User: The target is a BrnT family toxin from bacteria, and the binder is a nanobody. Both sequences are numbered sequentially from the first residue shown.
Target: MECEWNPAKNDSNIAHHGIDFEDARRIFDGLVLERIDDRFDYGEERIIAIGVVDGRELYVVYTMREERRRIISARRVTRYEREAYYQALGG
Starting nanobody: EVQLQASGGGLVQAGGSLRLSCAASGRTSNIYATAWFRQAPGKEREFVTAIIVEGGWSSYTDSVKGRFTISRDNAKNTVYLEMNSLKPEDTAVYYCATTGKERGGMGTSRERYSYWGQGTQVTVSS

The two are predicted to dock like this:
Amino acid sequence: MECEWNPAKNDSNIAHHGIDFEDARRIFDGLVLERIDDRFDYGEERIIAIGVVDGRELYVVYTMREERRRIISARRVTRYEREAYYQALGG
Amino acid sequence: EVQLQASGGGLVQAGGSLRLSCAASGRTSNIYATAWFRQAPGKEREFVTAIIVEGGWSSYTDSVKGRFTISRDNAKNTVYLEMNSLKPEDTAVYYCATTGKERGGMGTSRERYSYWGQGTQVTVSS
Repeated sequence: MECEWNPAKNDSNIAHHGIDFEDARRIFDGLVLERIDDRFDYGEERIIAIGVVDGRELYVVYTMREERRRIISARRVTRYEREAYYQALGG
Repeated sequence: EVQLQASGGGLVQAGGSLRLSCAASGRTSNIYATAWFRQAPGKEREFVTAIIVEGGWSSYTDSVKGRFTISRDNAKNTVYLEMNSLKPEDTAVYYCATTGKERGGMGTSRERYSYWGQGTQVTVSS
């Protein structure tokens, strides 16, 4: 499945989180934990995904555009999120 | 001692939708995760998706991402699989299975899952 994004959003994400969406999209090559982001009414369905790229655990927010993922933000996971991810993998 | 009842299979045209249900009974408080696996004729049983009871985290195999959605109704101890944009290659017997809290996990290996339901047939025609 392909990914897409707003280049200005990617630039902002690099500035604030140090994460390039080109790297973040690679979490989808492995096991990913997902859930609906229901913290706010975004006017669209946003999905939270946790996965790993190059030994780094990332928290990625995206929305579906037809059969493509539109990445909205990416950051490193918190300690709690990292622990939940590895518990789901079985240890 | 968990019993699982999978239902909701049937025949559907390509591009159509189905909703599968996996109702759990017995010692349901011990369930950590519920998964759907599927088995096409002549193939190995393969992981499709799973959901963790606490927190609602889920995972999907690549071929169903964006088309299938797993969810859980805690009050009914029932897990659902919403299947949209169905393709002939989704044709299979679908099984639900659970892991217990002692082991945890929702890995893609069928050996990790302790309790299994009977399968429900999904057939997608051209």
The structures and outcomes discussed here are all computed, not measured: likely predictions from a structural model, but unverified. The first round tests W57R/S58A. What do the original residues touch, and what happens?

Expert: Both sit in CDR2. The binder's W57 lies across L33, E34, R35, I48 and I50 of the target. S58 pairs with target E34 backbone to backbone, and its side chain also hydrogen-bonds to E34's backbone. The double mutant scores far below the parent sequence, which stays unchanged. The model no longer settles on a reliable placement, so there are no new contacts to read. A likely factor is that arginine puts a charge where a broad aromatic ring covered greasy L33, I48 and I50, though the round can't separate W57R from S58A.

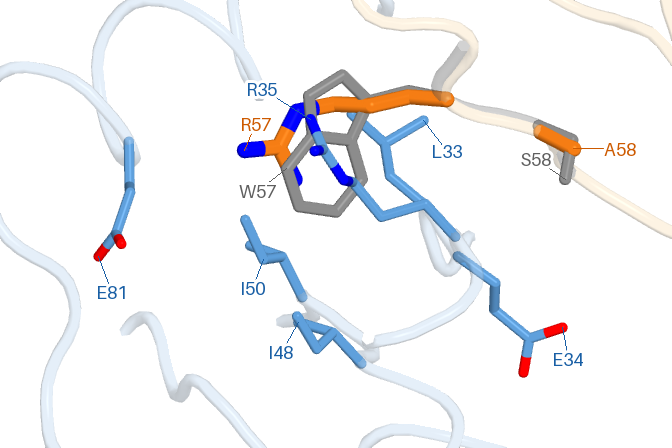
W57R/S58A laid onto the earlier design's pose, near target residues L33, E34, R35, I48 and I50, with the old side chains in gray, the new ones in orange and the target's residues in blue. Each close-up shows one of several predicted models, with close polar atoms joined by dashes; the text follows the consensus of the predictions, so the two can differ.

User: Next, from the same parent sequence, comes S59Y/M106F. What about that pair?

Expert: S59, in CDR2, hydrogen-bonds through its side chain to the backbone of target V32. M106, in CDR3, packs against target L33 and pairs backbone to backbone with target A88. Together, the two mutations are predicted to be damaging, and the parent sequence is kept. The modelled complex loses its defined arrangement, so the fate of each contact is unknown. Both replacements are bulky aromatics, and one or both may be too large for the space available, but nothing here says which.

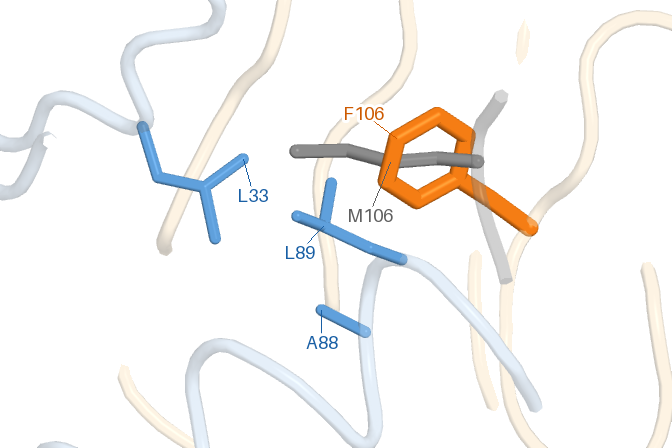
M106F, near target residues L33, A88 and L89.

User: The third round pairs I52P with S58T, both in CDR2. What do I52 and S58 do beforehand?

Expert: The binder's I52 packs against target A88, while S58 makes its backbone pairing and side-chain hydrogen bond with the backbone of target E34. With both mutations in place, the modelled interaction gets much weaker, and the parent sequence carries on as it was. No dependable pose remains to show what P52 or T58 would touch. Proline restricts the backbone, which could disturb the loop's shape, but the two mutations were made together and the blame can't be assigned.

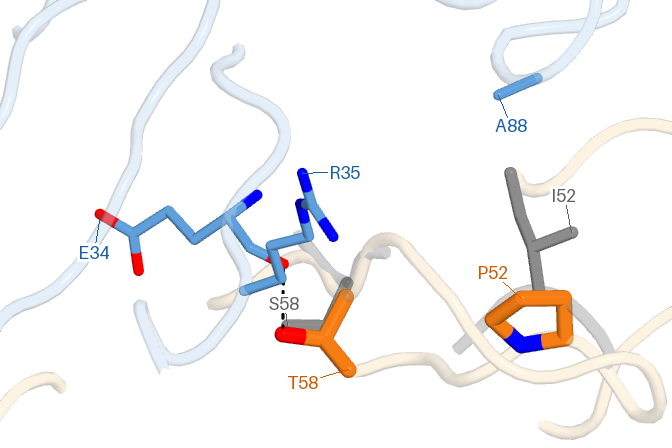
I52P/S58T, near target residues E34, R35 and A88.

User: Now a single mutation in CDR3, G105V. What does that glycine contribute?

Expert: Only light contact: G105 brushes target Q87, A88 and G90. The valine version scores below the parent sequence, so glycine stays. The prediction gives no trustworthy position for V105. Since this is the only mutation, the loss can be traced to it, and the likely reason is size: a branched side chain appears where there was none, close against the target.

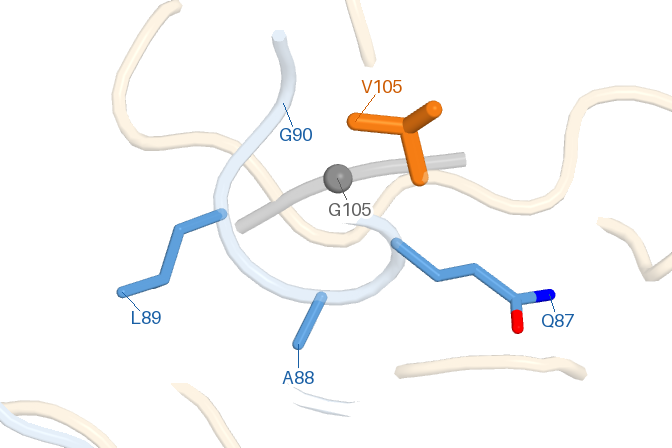
G105V, near target residues Q87, A88, L89 and G90.

User: Back to CDR2 with G55W/S58N. What are the starting contacts, and how does the pair fare?

Expert: The backbone of the binder's G55 hydrogen-bonds to target R35, and S58 holds the backbone of target E34 as described before. The pair is expected to reduce affinity by a large margin, and neither mutation is kept. The modelled binding arrangement becomes too uncertain to interpret. Tryptophan is the largest side chain and glycine has none, so crowding at position 55 is a reasonable suspicion, though S58N could share the responsibility.

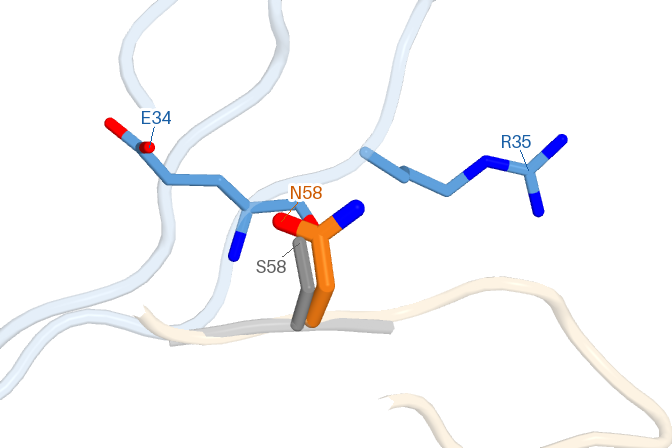
S58N, near target residues E34 and R35.

User: The sixth round is S58R/M106S, again on the starting design. Does changing both loops at once matter?

Expert: S58 has its two kinds of hydrogen bond to target E34, and M106 has its packing on target L33 plus the backbone pairing with target A88. The result is level with the parent sequence, so the pair is tolerated but not adopted. R58 keeps the backbone pairing with E34 and loses the side-chain bond. S106 keeps its pairing with A88 and adds a side-chain hydrogen bond to A88's backbone, while the binder's S59 lets go of target V32. Gains and losses may roughly cancel, with polar serine replacing greasy contact with a hydrogen bond.

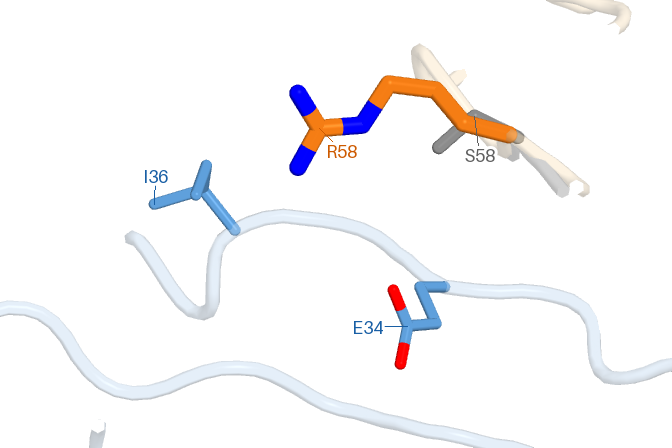
S58R, near target residues E34 and I36.

User: G107Q is next, in CDR3. What does G107 touch?

Expert: It makes slight contact with target A88. Replacing it with glutamine leaves the predicted affinity essentially where it was, and the parent sequence is retained. Q107's side chain now hydrogen-bonds to the backbone of target L89. Meanwhile the binder's Y32 trades its packing on target Q87 for a hydrogen bond to that residue's backbone. A new polar contact need not add much, since glutamine must give up water to make it.

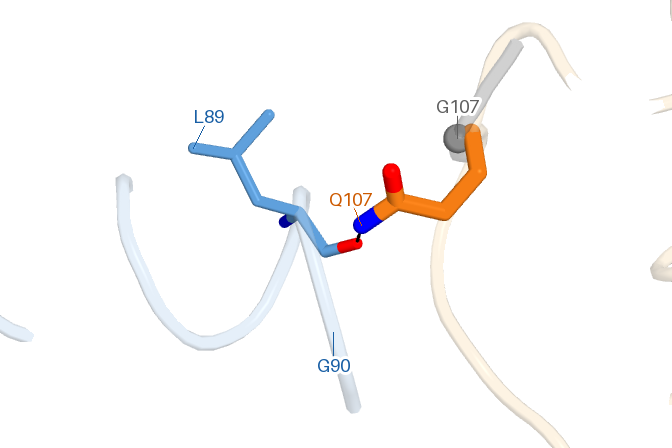
G107Q, near target residues L89 and G90.

User: What about I52V/R112N, one mutation in CDR2 and one in CDR3?

Expert: I52 packs on target A88, and R112 lies lightly against target G90. The double mutant scores about even with the parent sequence, which remains the starting point. V52 now makes only slight contact with A88, and N112 has no lasting contact with the target. Valine is still greasy and only a little smaller than isoleucine, which may be why the change at 52 passes quietly. The contacts given up were modest to begin with.

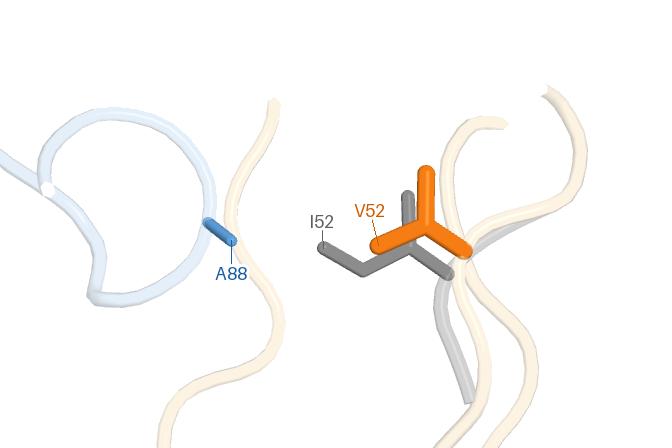
I52V, near target residue A88.

User: The ninth round returns to position 55, alone this time, with G55Y. What is at stake?

Expert: The backbone hydrogen bond from the binder's G55 to target R35. Tyrosine here is predicted to be damaging, and glycine is kept. The model can't place the altered complex with any certainty, so whether that bond survives is unknown. With no second mutation to share the blame, the result points to position 55 itself, where a bulky side chain probably crowds the contact.

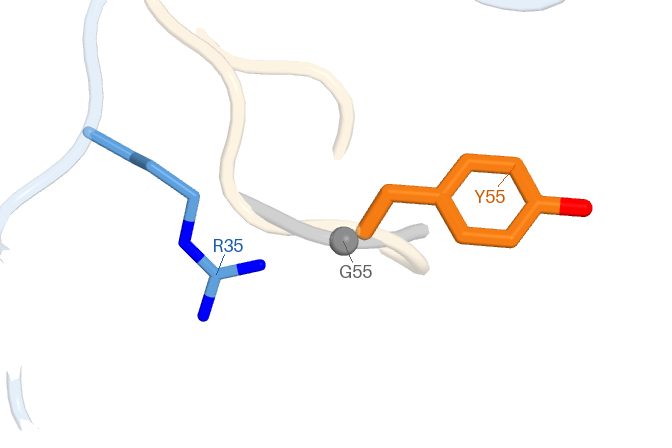
G55Y, near target residue R35.

User: Next is Y32H, in CDR1. What does Y32 do in the parent sequence?

Expert: Its ring packs against target Q87. Histidine brings no meaningful change in the prediction, so Y32 stays. H32 touches target Q87 and A88 only lightly, but other contacts appear: the binder's D62 forms a salt bridge with target R69, K65 packs on target M1, and the side chain of R112 hydrogen-bonds to the backbone of target L89. These may offset the smaller ring's weaker packing.

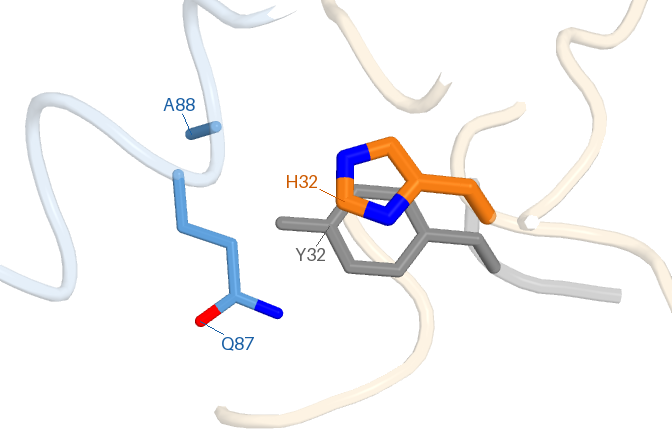
Y32H, near target residues Q87 and A88.

User: Then W57Y, again in CDR2. How does one aromatic compare with another there?

Expert: W57 spreads over target L33, E34, R35, I48 and I50. The tyrosine version scores below the parent sequence, so tryptophan is retained. No well-defined pose is left from which to read Y57's contacts. Tyrosine is aromatic too, but it is smaller and carries a polar hydroxyl, so it probably covers this largely greasy patch less fully. Here the effect belongs to position 57 alone.

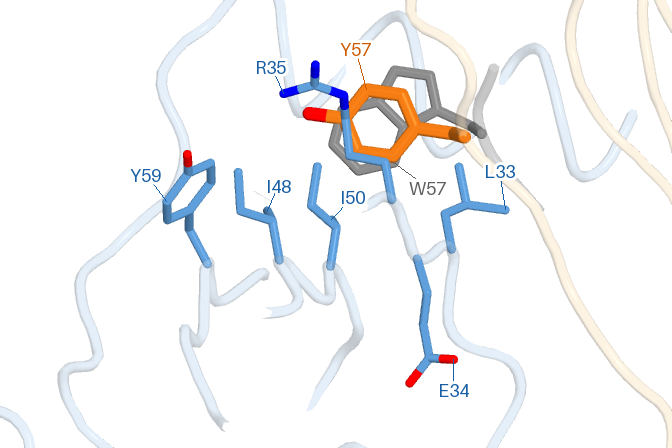
W57Y, near target residues L33, E34, R35, I48 and I50.

User: The twelfth round combines Y32H with G56W. What do Y32 and G56 contact?

Expert: Y32 packs on target Q87, and G56, in CDR2, grazes target E34 and R35. The combination comes out no better and no worse than the parent sequence, and isn't carried forward. H32 loses steady contact with the target, while W56 still only grazes E34 and R35. The D62, K65 and R112 contacts seen with Y32H alone appear again. A large aromatic offers little when it finds no surface to cover, which may be the case for W56.

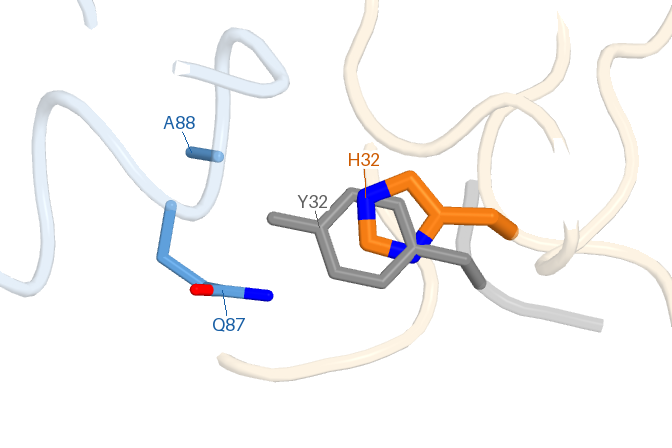
Y32H, near target residues Q87 and A88.

User: Now S58Y by itself. What would tyrosine replace?

Expert: It would replace a serine whose backbone pairs with that of target E34 and whose side chain hydrogen-bonds to the same backbone. This mutation is predicted to be advantageous, and Y58 enters the parent sequence. The backbone pairing remains, the side-chain hydrogen bond goes, and the ring packs on target E34 and R35. The aromatic surface probably more than repays the lost bond.

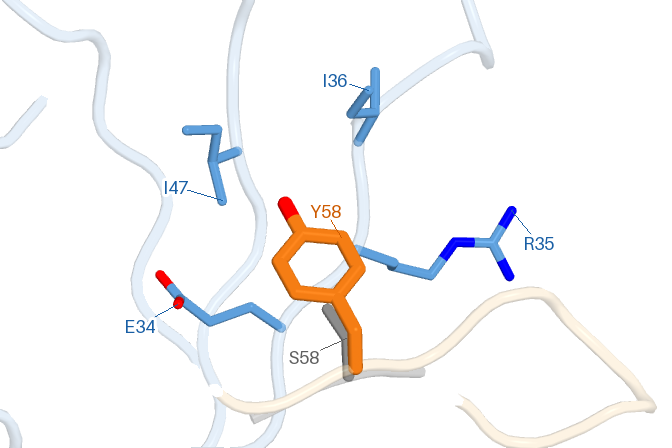
S58Y, near target residues E34, R35, I36 and I47.

User: With Y58 in the parent sequence, the next round adds S59R/G105S. What do those positions hold?

Expert: S59's side chain hydrogen-bonds to the backbone of target V32, and G105 rests lightly against target Q87, A88 and G90. The pair is expected to enhance affinity by a large margin, so R59 and S105 both join the parent sequence. R59 now packs on target L33 and L89. S105 keeps the same light contacts, and M106 gives up its packing on L33. Arginine's long carbon chain can lie against greasy side chains, which may help at 59, but this round doesn't divide the gain between the two mutations.

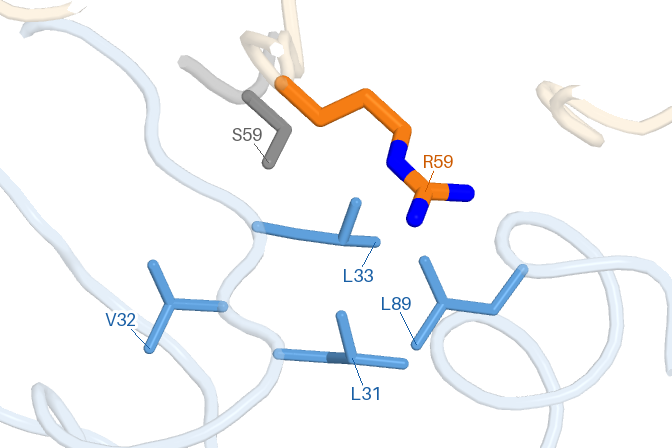
S59R, near target residues L31, V32, L33 and L89.

User: R59N follows, tested on the parent sequence with Y58, R59 and S105. What changes?

Expert: R59 starts out packed on target L33 and L89. With asparagine, the modelled interaction gets far weaker, and R59 is kept. N59 hydrogen-bonds to the backbone of target V32, as S59 did, and the binder's K65 now sits near target R69, which has the same charge. The short polar side chain likely can't replace arginine's reach over the two leucines. As a single mutation, this ties a large effect to R59, with S105 still present.

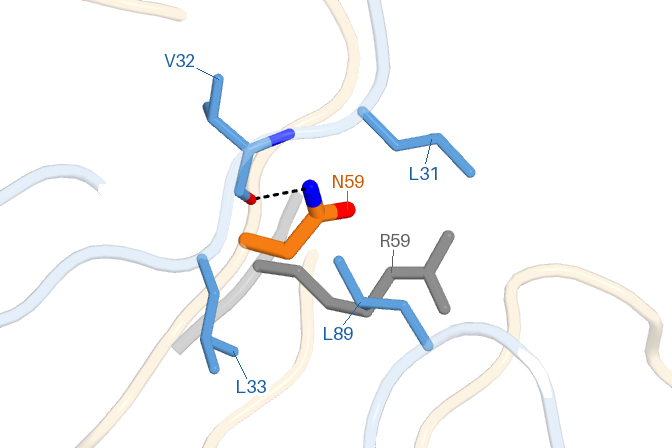
R59N, near target residues L31, V32, L33 and L89.

User: And Y58R/R59S, changing both neighbors together?

Expert: Y58 pairs with target E34 through its backbone and packs on E34 and R35, while R59 covers target L33 and L89. The double mutant falls far below the parent sequence, so both residues stay. R58 keeps the backbone pairing but packs on target I36 instead. S59 returns to hydrogen-bonding with V32's backbone, M106 packs on target L89, and K65 again lies near the like-charged R69. The loss of packing by both side chains is a plausible cause, though their shares can't be told apart here.

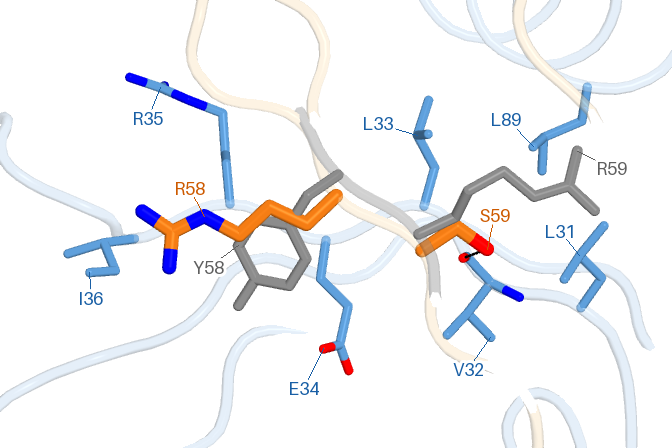
Y58R/R59S, near target residues L31, V32, L33, E34, R35, I36 and L89.

User: Y58R on its own, then, with R59 left in place?

Expert: Y58 again begins with its backbone pairing to target E34 and its ring on E34 and R35. Even alone, the arginine mutation is predicted to be severely damaging, and Y58 is retained. R58 holds the backbone pairing and packs on target I36. M106 regains its packing on target L33, but R112 loses its hydrogen bond to the backbone of target G90. Arginine has no aromatic ring to take over Y58's packing, which is probably part of the loss.

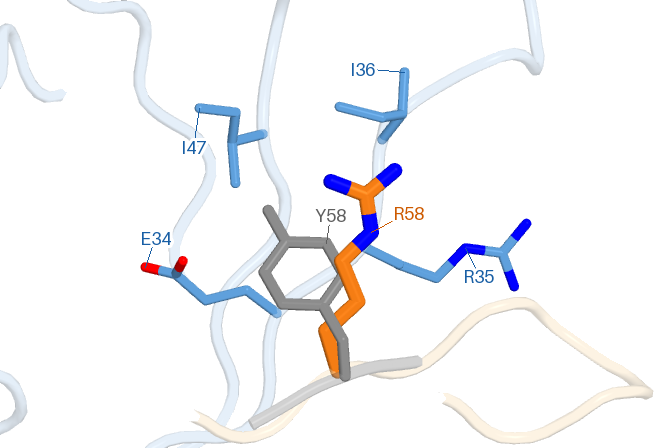
Y58R, near target residues E34, R35, I36 and I47.

User: Which design stands as the best overall?

Expert: It is the starting nanobody with S58Y/S59R/G105S, which is predicted to bind far better than the original.
Final nanobody: EVQLQASGGGLVQAGGSLRLSCAASGRTSNIYATAWFRQAPGKEREFVTAIIVEGGWYRYTDSVKGRFTISRDNAKNTVYLEMNSLKPEDTAVYYCATTGKERGSMGTSRERYSYWGQGTQVTVSS

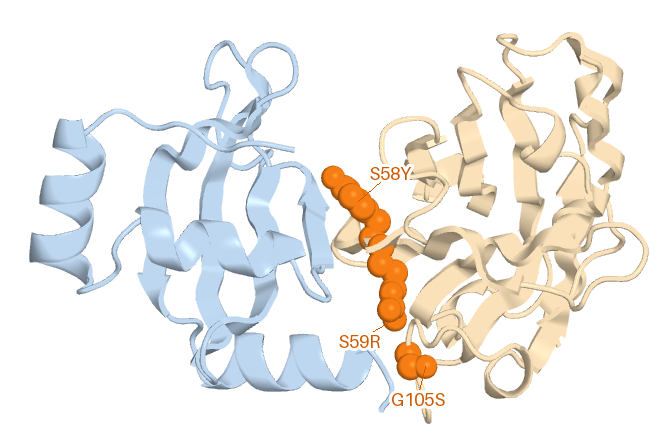
The whole final complex, with the target in pale blue, the binder in pale orange and the side chains that differ from the start as orange spheres.

User: What does this target want from a binder?

Expert: The predictions favor a CDR2 that carries most of the interface. Position 57 wants tryptophan, spread over target L33, E34, R35, I48 and I50; even tyrosine falls short. Position 58 favors tyrosine, which packs on target E34 and R35 while its backbone pairs with E34. Arginine keeps that pairing but not the benefit. Position 59 favors arginine against target L33 and L89, since the short polar residues that hydrogen-bond to V32 instead score far lower in the improved design. Position 55 is best left as glycine, with its backbone bonded to target R35.

CDR3 adds mostly backbone contacts: G104 with target Q87 and M106 with target A88. R112 adds a side-chain hydrogen bond to the backbone of G90. Position 105 should stay small, as valine is predicted to hurt; serine is accepted within the winning pair, but its own contribution is untested.

Other positions look more forgiving in the starting design. Y32H and G107Q change little, as does I52V alongside R112N, and W56 adds nothing visible beside H32. The main things to avoid are bulk at 55 or 105 and the loss of broad packing at 57, 58 or 59. Proline at 52 also deserves caution, though it was tested only together with S58T.